Biochemist: The target is a bacterial DUF3805 domain-containing protein, possibly just one domain of it: MSFPQLDMSHPIFRDYTWELDVVPPWRVEDCEHCLEFTQPESAGAVHISGAWKSNGVVSETEMLSQVTEHCSDDAEPEKVRCGAFAGYVAEYVDWQEGTFWKKWFVARGRSLLFISYNCPQGDEDFETEEVTSLLSSLRSK

The starting binder is a nanobody, numbered sequentially along its chain: DVQLVESGGGLVQPGGSLRLSCAASESNFSKLLMAWYRQGPGEQRELVAVIYPKGTAHYADSVKGRFTISRDNAKNMVYLLMSNLRPEDTAVYYCNRRRSGPWGQGTQVTVSS

This is the structural model for those sequences.
């Protein structure tokens, strides 16, 4: 479930079907299965990966199913917009790891994005505004 | 994992109503999300509704306003009240905690004149 990554130029990152602004001090690293976004002295990291639906547009039910599959049972989804993409966000703490997770499952047309932010528990408010700002530049190509 | 048994399906005419039931054997039922899925002939299984431990519910657009999911934590039961049924609602209905978990037998709902 991956799309070819065609261009990782500063300050705009582009994939085949979407792009976002990577404004300093954000840095992006291409990992095997996702893109990792970090800031200097950050508490955590943002990861983005995407999928392209071959048949029809991505539905709200498909995004909601991602929440039920990938978040804890008490992580209730809320509707959210990240730039041109819309869907659901949920957050929870993995008590065994001591990790705070925030996960977005957002789409536009046939493009579905899987976005997460994680950090040590207790640090969850450290860079909330910066993460929100990063994600606000998401747009479809 | 949760062991789940679905019941309450049947044959109904368009516009009719049914109430599906799901009995859970899991002792921590009140802390689990629960969901209804359905699979029509030749189709993939799709999420219909989900209910969270605190009672918040979400629905597929195709059933919003017609279906109501509910739970009874004292009895370890989940329900799906289906109203204004359409031929497109014809499917085997399953309850489950997650799509990735094991599936029960389901209960057949057929909407036909």
């Amino acid at each position: 479930m991956s799309f070819p990554q065609l261009d990782m130029s500063h300050p705009i990152f582009r994939d085949y079907t979407w792009e976002l602004d990577v404004v300093p001090p954000w840095r992006v690293e291409d990992c095997e299965h996702c893109l990792e976004f970090t800031q200097p002295e950050s508490a955590g990291a943002v990861h983005i990966s995407g999928a392209w639906k071959s048949n029809g547009v991505v539905s709200e039910t498909e995004m909601l199913s991602q929440v039920t599959e990938h978040c804890s049972d008490d992580a209730e989804p809320e509707k959210v917009r990240c730039g041109a993409f819309a869907g659901y966000v949920a957050e929870y703490v993995d008590w065994q790891e001591g990790t705070f997770w925030k996960k977005w499952f957002v789409a536009r047309g046939r493009s579905l994005l899987f976005i997460s932010y994680n950090c040590p528990q207790g640090d969850e408010d450290f860079e909330t505004e910066e993460v929100t700002s990063l994600l606000s530049s998401l747009r479809s190509k | 994992d949760v062991q789940l048994v679905e019941s309450g399906g049947g044959l109904v005419q368009p516009g009719g109503s049914l109430r599906l039931s799901c009995a859970a054997s899991e002792s921590n039922f009140s802390k689990l999300l629960m969901a209804w899925y359905r699979q029509g002939p030749g189709e993939q299984r799709e999420l219909v509704a989900v209910i969270y431990p605190k009672g918040t519910a979400h629905y597929a657009d195709s059933v919003k306003g017609r279906f109501t999911i509910s739970r009874d934590n004292a009895k370890n039961m989940v329900y799906l009240l289906m109203s204004n049924l359409r031929p497109e609602d014809t499917a085997v209905y399953y309850c489950n905690r997650r799509r990735s978990g094991p599936w029960g037998q389901g209960t057949q709902v057929t909407v036909s004149s």

How does it sit?

Structural biologist: Every structure and binding outcome here comes from computation, not measurement. The nanobody covers a helical stretch of the target, from Glu60 to Glu69, and the loop that follows. Its Leu33, Leu47, Val50 and His58 lie over a patch formed by the target's Thr61, Leu64, Ser65 and Thr68. In CDR2, Tyr52 and Thr56 meet the target's loop around Glu76. In CDR3, Arg97, Arg98, Arg99 and Ser100 face the target's acidic Glu69 and Asp73.

Biochemist: Could replacing the binder's arginine 98 with histidine and arginine 99 with alanine boost binding?

Structural biologist: No, predicted binding falls sharply. Arg98 forms a salt bridge with the target's Asp73 and hydrogen bonds to the backbone of Thr68, Glu69 and Cys71, while Arg99 lies against Glu69. The variant cannot be placed reliably. Removing positive charge beside an acidic surface is a plausible cause, but the replacements cannot be judged separately.

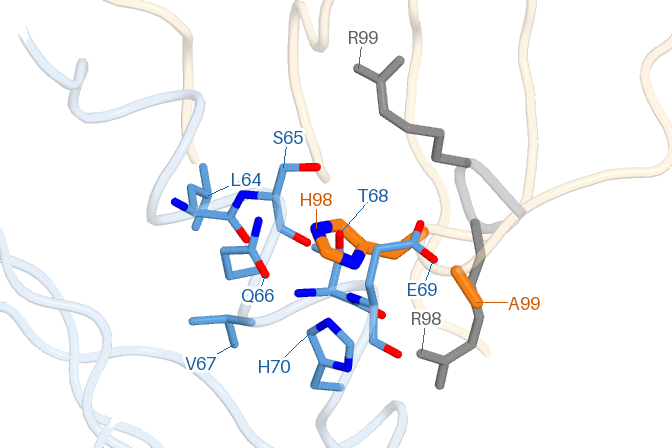
Arginine 98 to histidine and arginine 99 to alanine, laid onto the earlier pose near target residues Leu64 to His70, with old side chains gray, new ones orange and the target blue. Each close-up shows one of several predicted models, with close polar atoms joined by dashes; the text counts only contacts that most of the models share.

Biochemist: What does proline 53 to tyrosine do to affinity?

Structural biologist: It reduces predicted affinity greatly. Pro53, in CDR2, only grazes the target's Asp73, and with tyrosine no dependable pose emerges. So faint a contact explains little; perhaps proline shapes the loop, or a larger side chain lacks room.

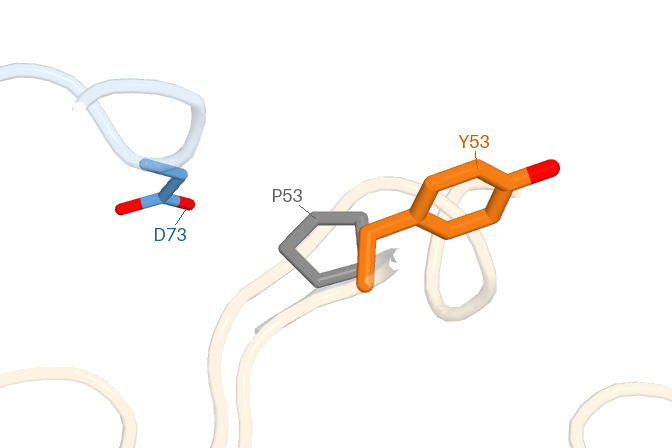
Proline 53 to tyrosine, with the target's Asp73.

Biochemist: Is binding better after tyrosine 52 to methionine, or not?

Structural biologist: It is predicted to be far worse. The Tyr52 ring rests against the target's Asp73, Glu76 and Pro77, whereas the methionine variant has no convincing placement. A flexible chain probably cannot supply the broad, rigid face this loop seems to suit.

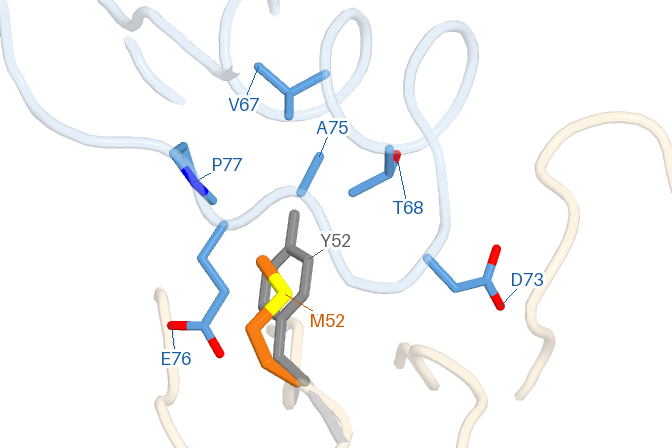
Tyrosine 52 to methionine, laid onto the earlier pose near the target's Asp73, Glu76 and Pro77.

Biochemist: Does leucine 32 to phenylalanine, together with arginine 99 to valine, help or hurt?

Structural biologist: It hurts badly in the prediction. Leu32, in CDR1, just brushes the target's Asp73. Arg99 leans on Glu69 and hydrogen bonds to it through its own backbone. Valine could in principle keep that bond, but it lacks the reach and charge, and the pose becomes uncertain. Either replacement could be responsible.

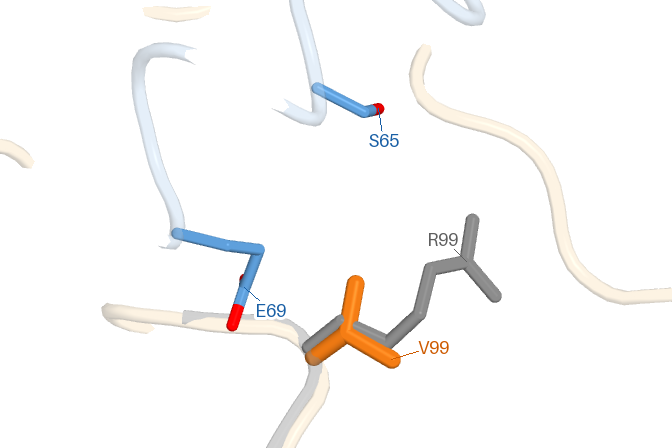
Arginine 99 to valine, with the target's Ser65 and Glu69.

Biochemist: Could arginine 98 to threonine strengthen binding?

Structural biologist: No, it likely weakens it a great deal. Changing this position alone leaves no trustworthy pose. Threonine is short and neutral, so it presumably cannot stretch toward the target's Glu69 and Asp73 or complement their charge as arginine does.

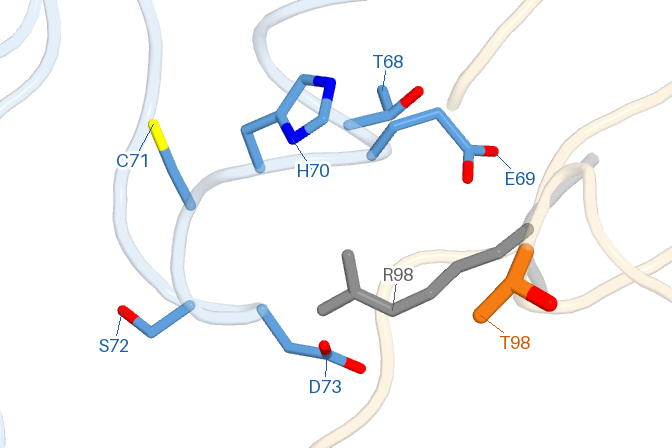
Arginine 98 to threonine, laid onto the earlier pose near target residues Thr68 to Asp73.

Biochemist: What happens to affinity with arginine 97 to leucine plus serine 100 to aspartate?

Structural biologist: Predicted affinity drops steeply, and the binder's position is unresolved. Arg97 makes a salt bridge with the target's Asp73, and Ser100 hydrogen bonds to Glu69. Leucine cannot pair with a charge, and aspartate would put one acid beside another. Both look unfavorable, though their shares are unknown.

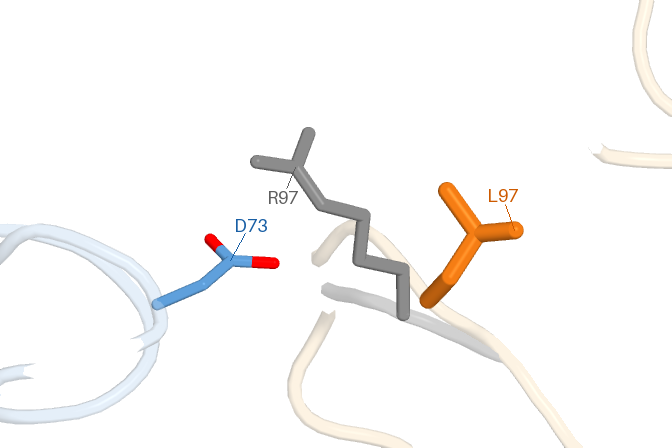
Arginine 97 to leucine, laid onto the earlier pose near the target's Asp73.

Biochemist: Is binding any better after arginine 98 to tyrosine?

Structural biologist: No, the computed result is much worse. Arginine's contacts from the target's Thr68 to Asp73 give way to an interface too uncertain to describe. Tyrosine offers size and a hydrogen bond donor, so those alone appear insufficient; charge or flexibility may be what is missing.

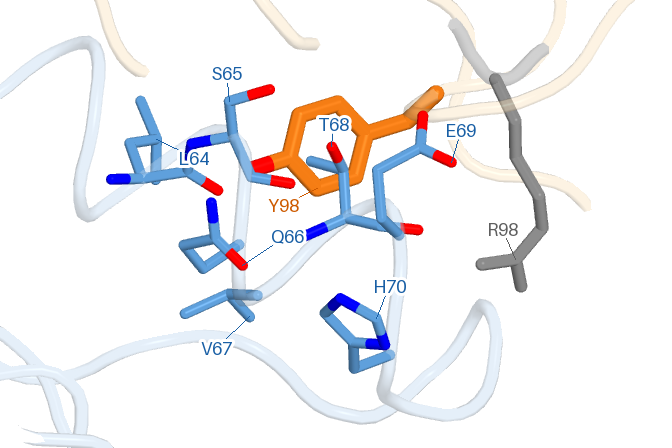
Arginine 98 to tyrosine, laid onto the earlier pose near target residues Leu64 to His70.

Biochemist: Does arginine 99 to lysine help or hurt?

Structural biologist: It helps, by prediction, and this step replaces the starting design as the incumbent. Lysine keeps the positive charge, the backbone hydrogen bond and the contact with the target's Glu69. Elsewhere, the binder's Val50 loses touch with Thr68, and its Ala60 with the target's Thr61. The contacts do not explain the gain.

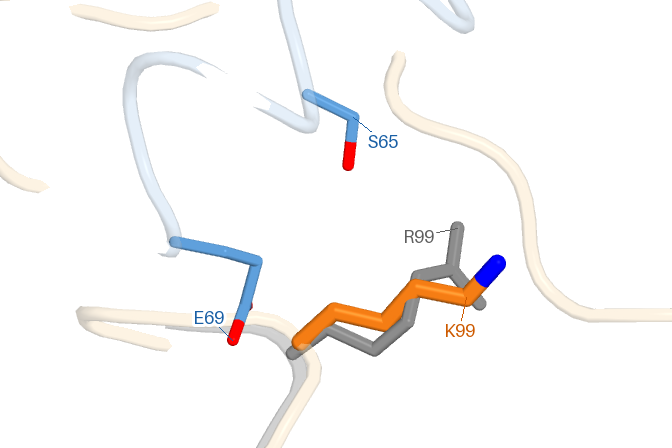
Arginine 99 to lysine, with the target's Ser65 and Glu69.

Biochemist: Could histidine 58 to phenylalanine boost binding?

Structural biologist: Yes, it likely does, and it joins Lys99 in the incumbent. Both rings sit against the target's Leu64 and Pro77. Those partners are nonpolar, so the more hydrophobic phenylalanine probably suits them better. The binder's Val50 also regains Thr68, while Ser100 loses a backbone hydrogen bond to Glu69.

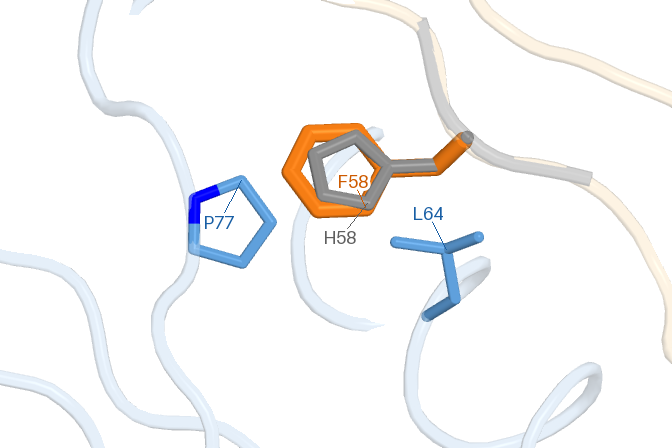
Histidine 58 to phenylalanine, with the target's Leu64 and Pro77.

Biochemist: What does arginine 97 to histidine do to affinity?

Structural biologist: It lowers modelled affinity markedly. The salt bridge to the target's Asp73 dwindles to a glancing touch, as might be expected from a shorter, mostly neutral side chain. The binder's Leu47, Val50 and Pro53 also lose contact with the target's Leu64, Thr68 and Asp73, respectively. A salt bridge gained between the binder's Lys64 and the target's Glu60 evidently does not compensate.

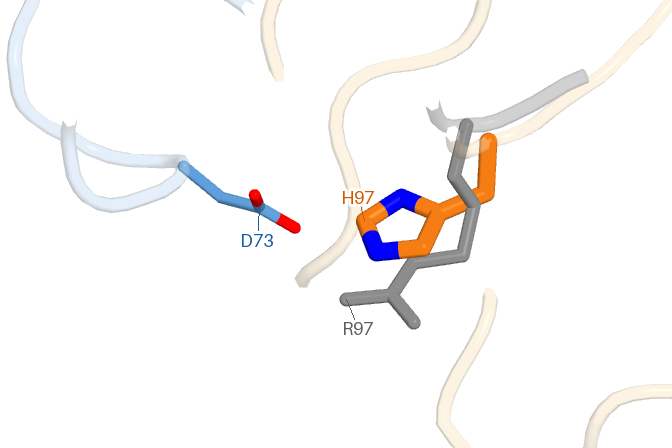
Arginine 97 to histidine, with the target's Asp73.

Biochemist: Is binding better after arginine 98 to lysine with glycine 101 to aspartate, or not?

Structural biologist: Better, the prediction says, and both enter the incumbent. Lys98 lies along the target's Thr68 and Glu69, without arginine's salt bridge or its hydrogen bonds to the target backbone. Those bonds therefore seem dispensable, and a long, positive side chain may be what matters. Arg97 gains close contact with Asp73, and Ser100 recovers its backbone bond to Glu69. Position 101, in CDR3, makes no lasting target contact before or after, but neither replacement can be credited alone.

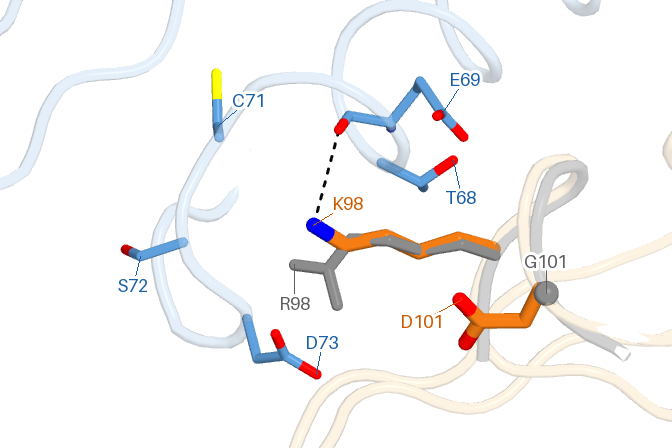
Arginine 98 to lysine and glycine 101 to aspartate, with the target's Thr68, Glu69, Cys71 and Asp73.

Biochemist: Does leucine 32 to phenylalanine, paired with phenylalanine 58 to glutamine, help or hurt?

Structural biologist: It is predicted to hurt severely. Phe32 only skims the target's Asp73, as leucine does. Gln58 keeps Pro77 but loses Leu64, the pose shifts, and the binder's Tyr52 and Arg97 no longer nestle against Asp73. Losing the nonpolar ring is a reasonable suspect, although Phe32 may contribute.

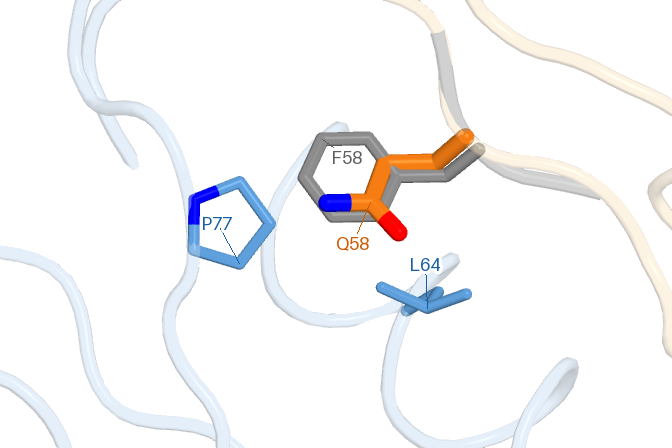
Phenylalanine 58 to glutamine, with the target's Leu64 and Pro77.

Biochemist: Could phenylalanine 58 to tyrosine improve binding?

Structural biologist: No, binding likely stays about level, so the incumbent keeps phenylalanine. Tyrosine preserves the contacts with the target's Leu64 and Pro77 and adds a hydrogen bond to the Pro77 backbone. The ring seems to do the work, with the new bond perhaps only repaying the water its hydroxyl gives up.

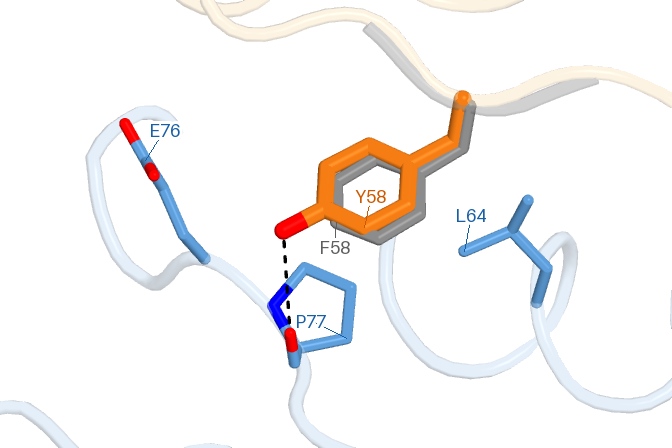
Phenylalanine 58 to tyrosine, with the target's Leu64, Glu76 and Pro77.

Biochemist: How does affinity respond to proline 53 to arginine plus threonine 56 to histidine?

Structural biologist: It falls a long way in the prediction. His56 touches and hydrogen bonds to the target's Glu76, just as threonine does. Pro53 rests on Asp73 in the incumbent, but Arg53 merely brushes Asp74. Together with the tyrosine result at 53, that suggests proline matters, although His56 cannot be cleared.

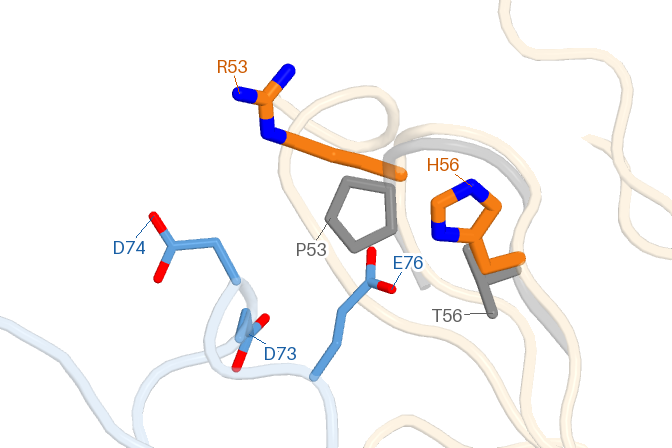
Proline 53 to arginine and threonine 56 to histidine, with the target's Asp73, Asp74 and Glu76.

Biochemist: Is binding better after arginine 97 to tyrosine, or not?

Structural biologist: Not better; it is expected to be far worse. Arg97 presses against the target's Asp73 and pairs with its charge, while the tyrosine variant finds no credible pose. As with histidine and leucine, the missing positive charge is the likely problem.

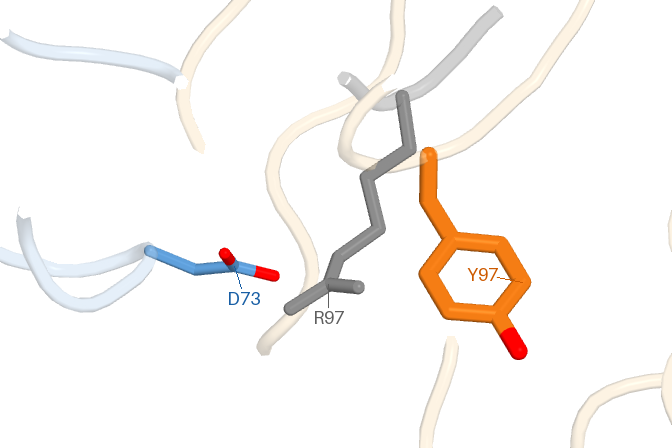
Arginine 97 to tyrosine, with the target's Asp73.

Biochemist: Which design comes out best?

Structural biologist: The one carrying histidine 58 to phenylalanine, arginine 98 to lysine, arginine 99 to lysine and glycine 101 to aspartate. It is predicted to bind far better than the start, with a confidently modelled interface: DVQLVESGGGLVQPGGSLRLSCAASESNFSKLLMAWYRQGPGEQRELVAVIYPKGTAFYADSVKGRFTISRDNAKNMVYLLMSNLRPEDTAVYYCNRKKSDPWGQGTQVTVSS

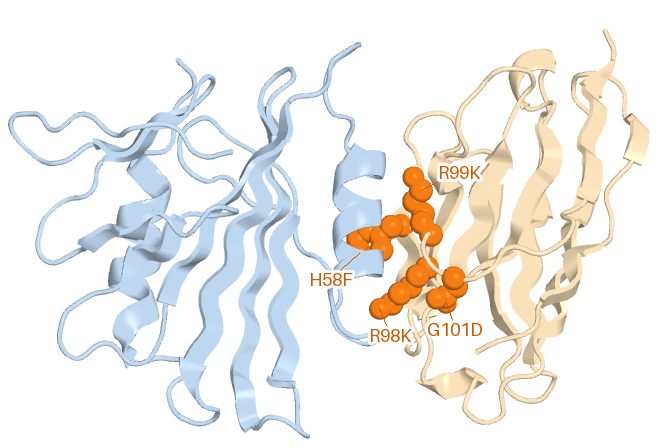
The whole final complex, with the target pale blue, the binder pale orange and side chains that differ from the start as orange spheres.

Biochemist: So what does this target want from a binder?

Structural biologist: The predictions favor long, positive CDR3 side chains facing the target's Glu69 and Asp73: arginine at 97 for the salt bridge, and lysines at 98 and 99, with Lys98 assessed only alongside Asp101. In CDR2 they favor phenylalanine or tyrosine at 58 over the target's Leu64 and Pro77, tyrosine at 52 against its loop, and proline at 53. The binder's Leu33, Leu47 and Val50 provide nonpolar contact throughout, though they are never varied, and Thr56 and Ser100 supply hydrogen bonds to the target's Glu76 and Glu69.

They disfavor neutral replacements at 97 or 98, methionine at 52 and bulk at 53. Small nonpolar residues at 99, aspartate at 100, glutamine at 58, histidine at 56 and phenylalanine at 32 fare poorly only in pairs, so those warnings are weaker. Overall, matching charge and nonpolar shape appears to count for more than adding hydrogen bonds.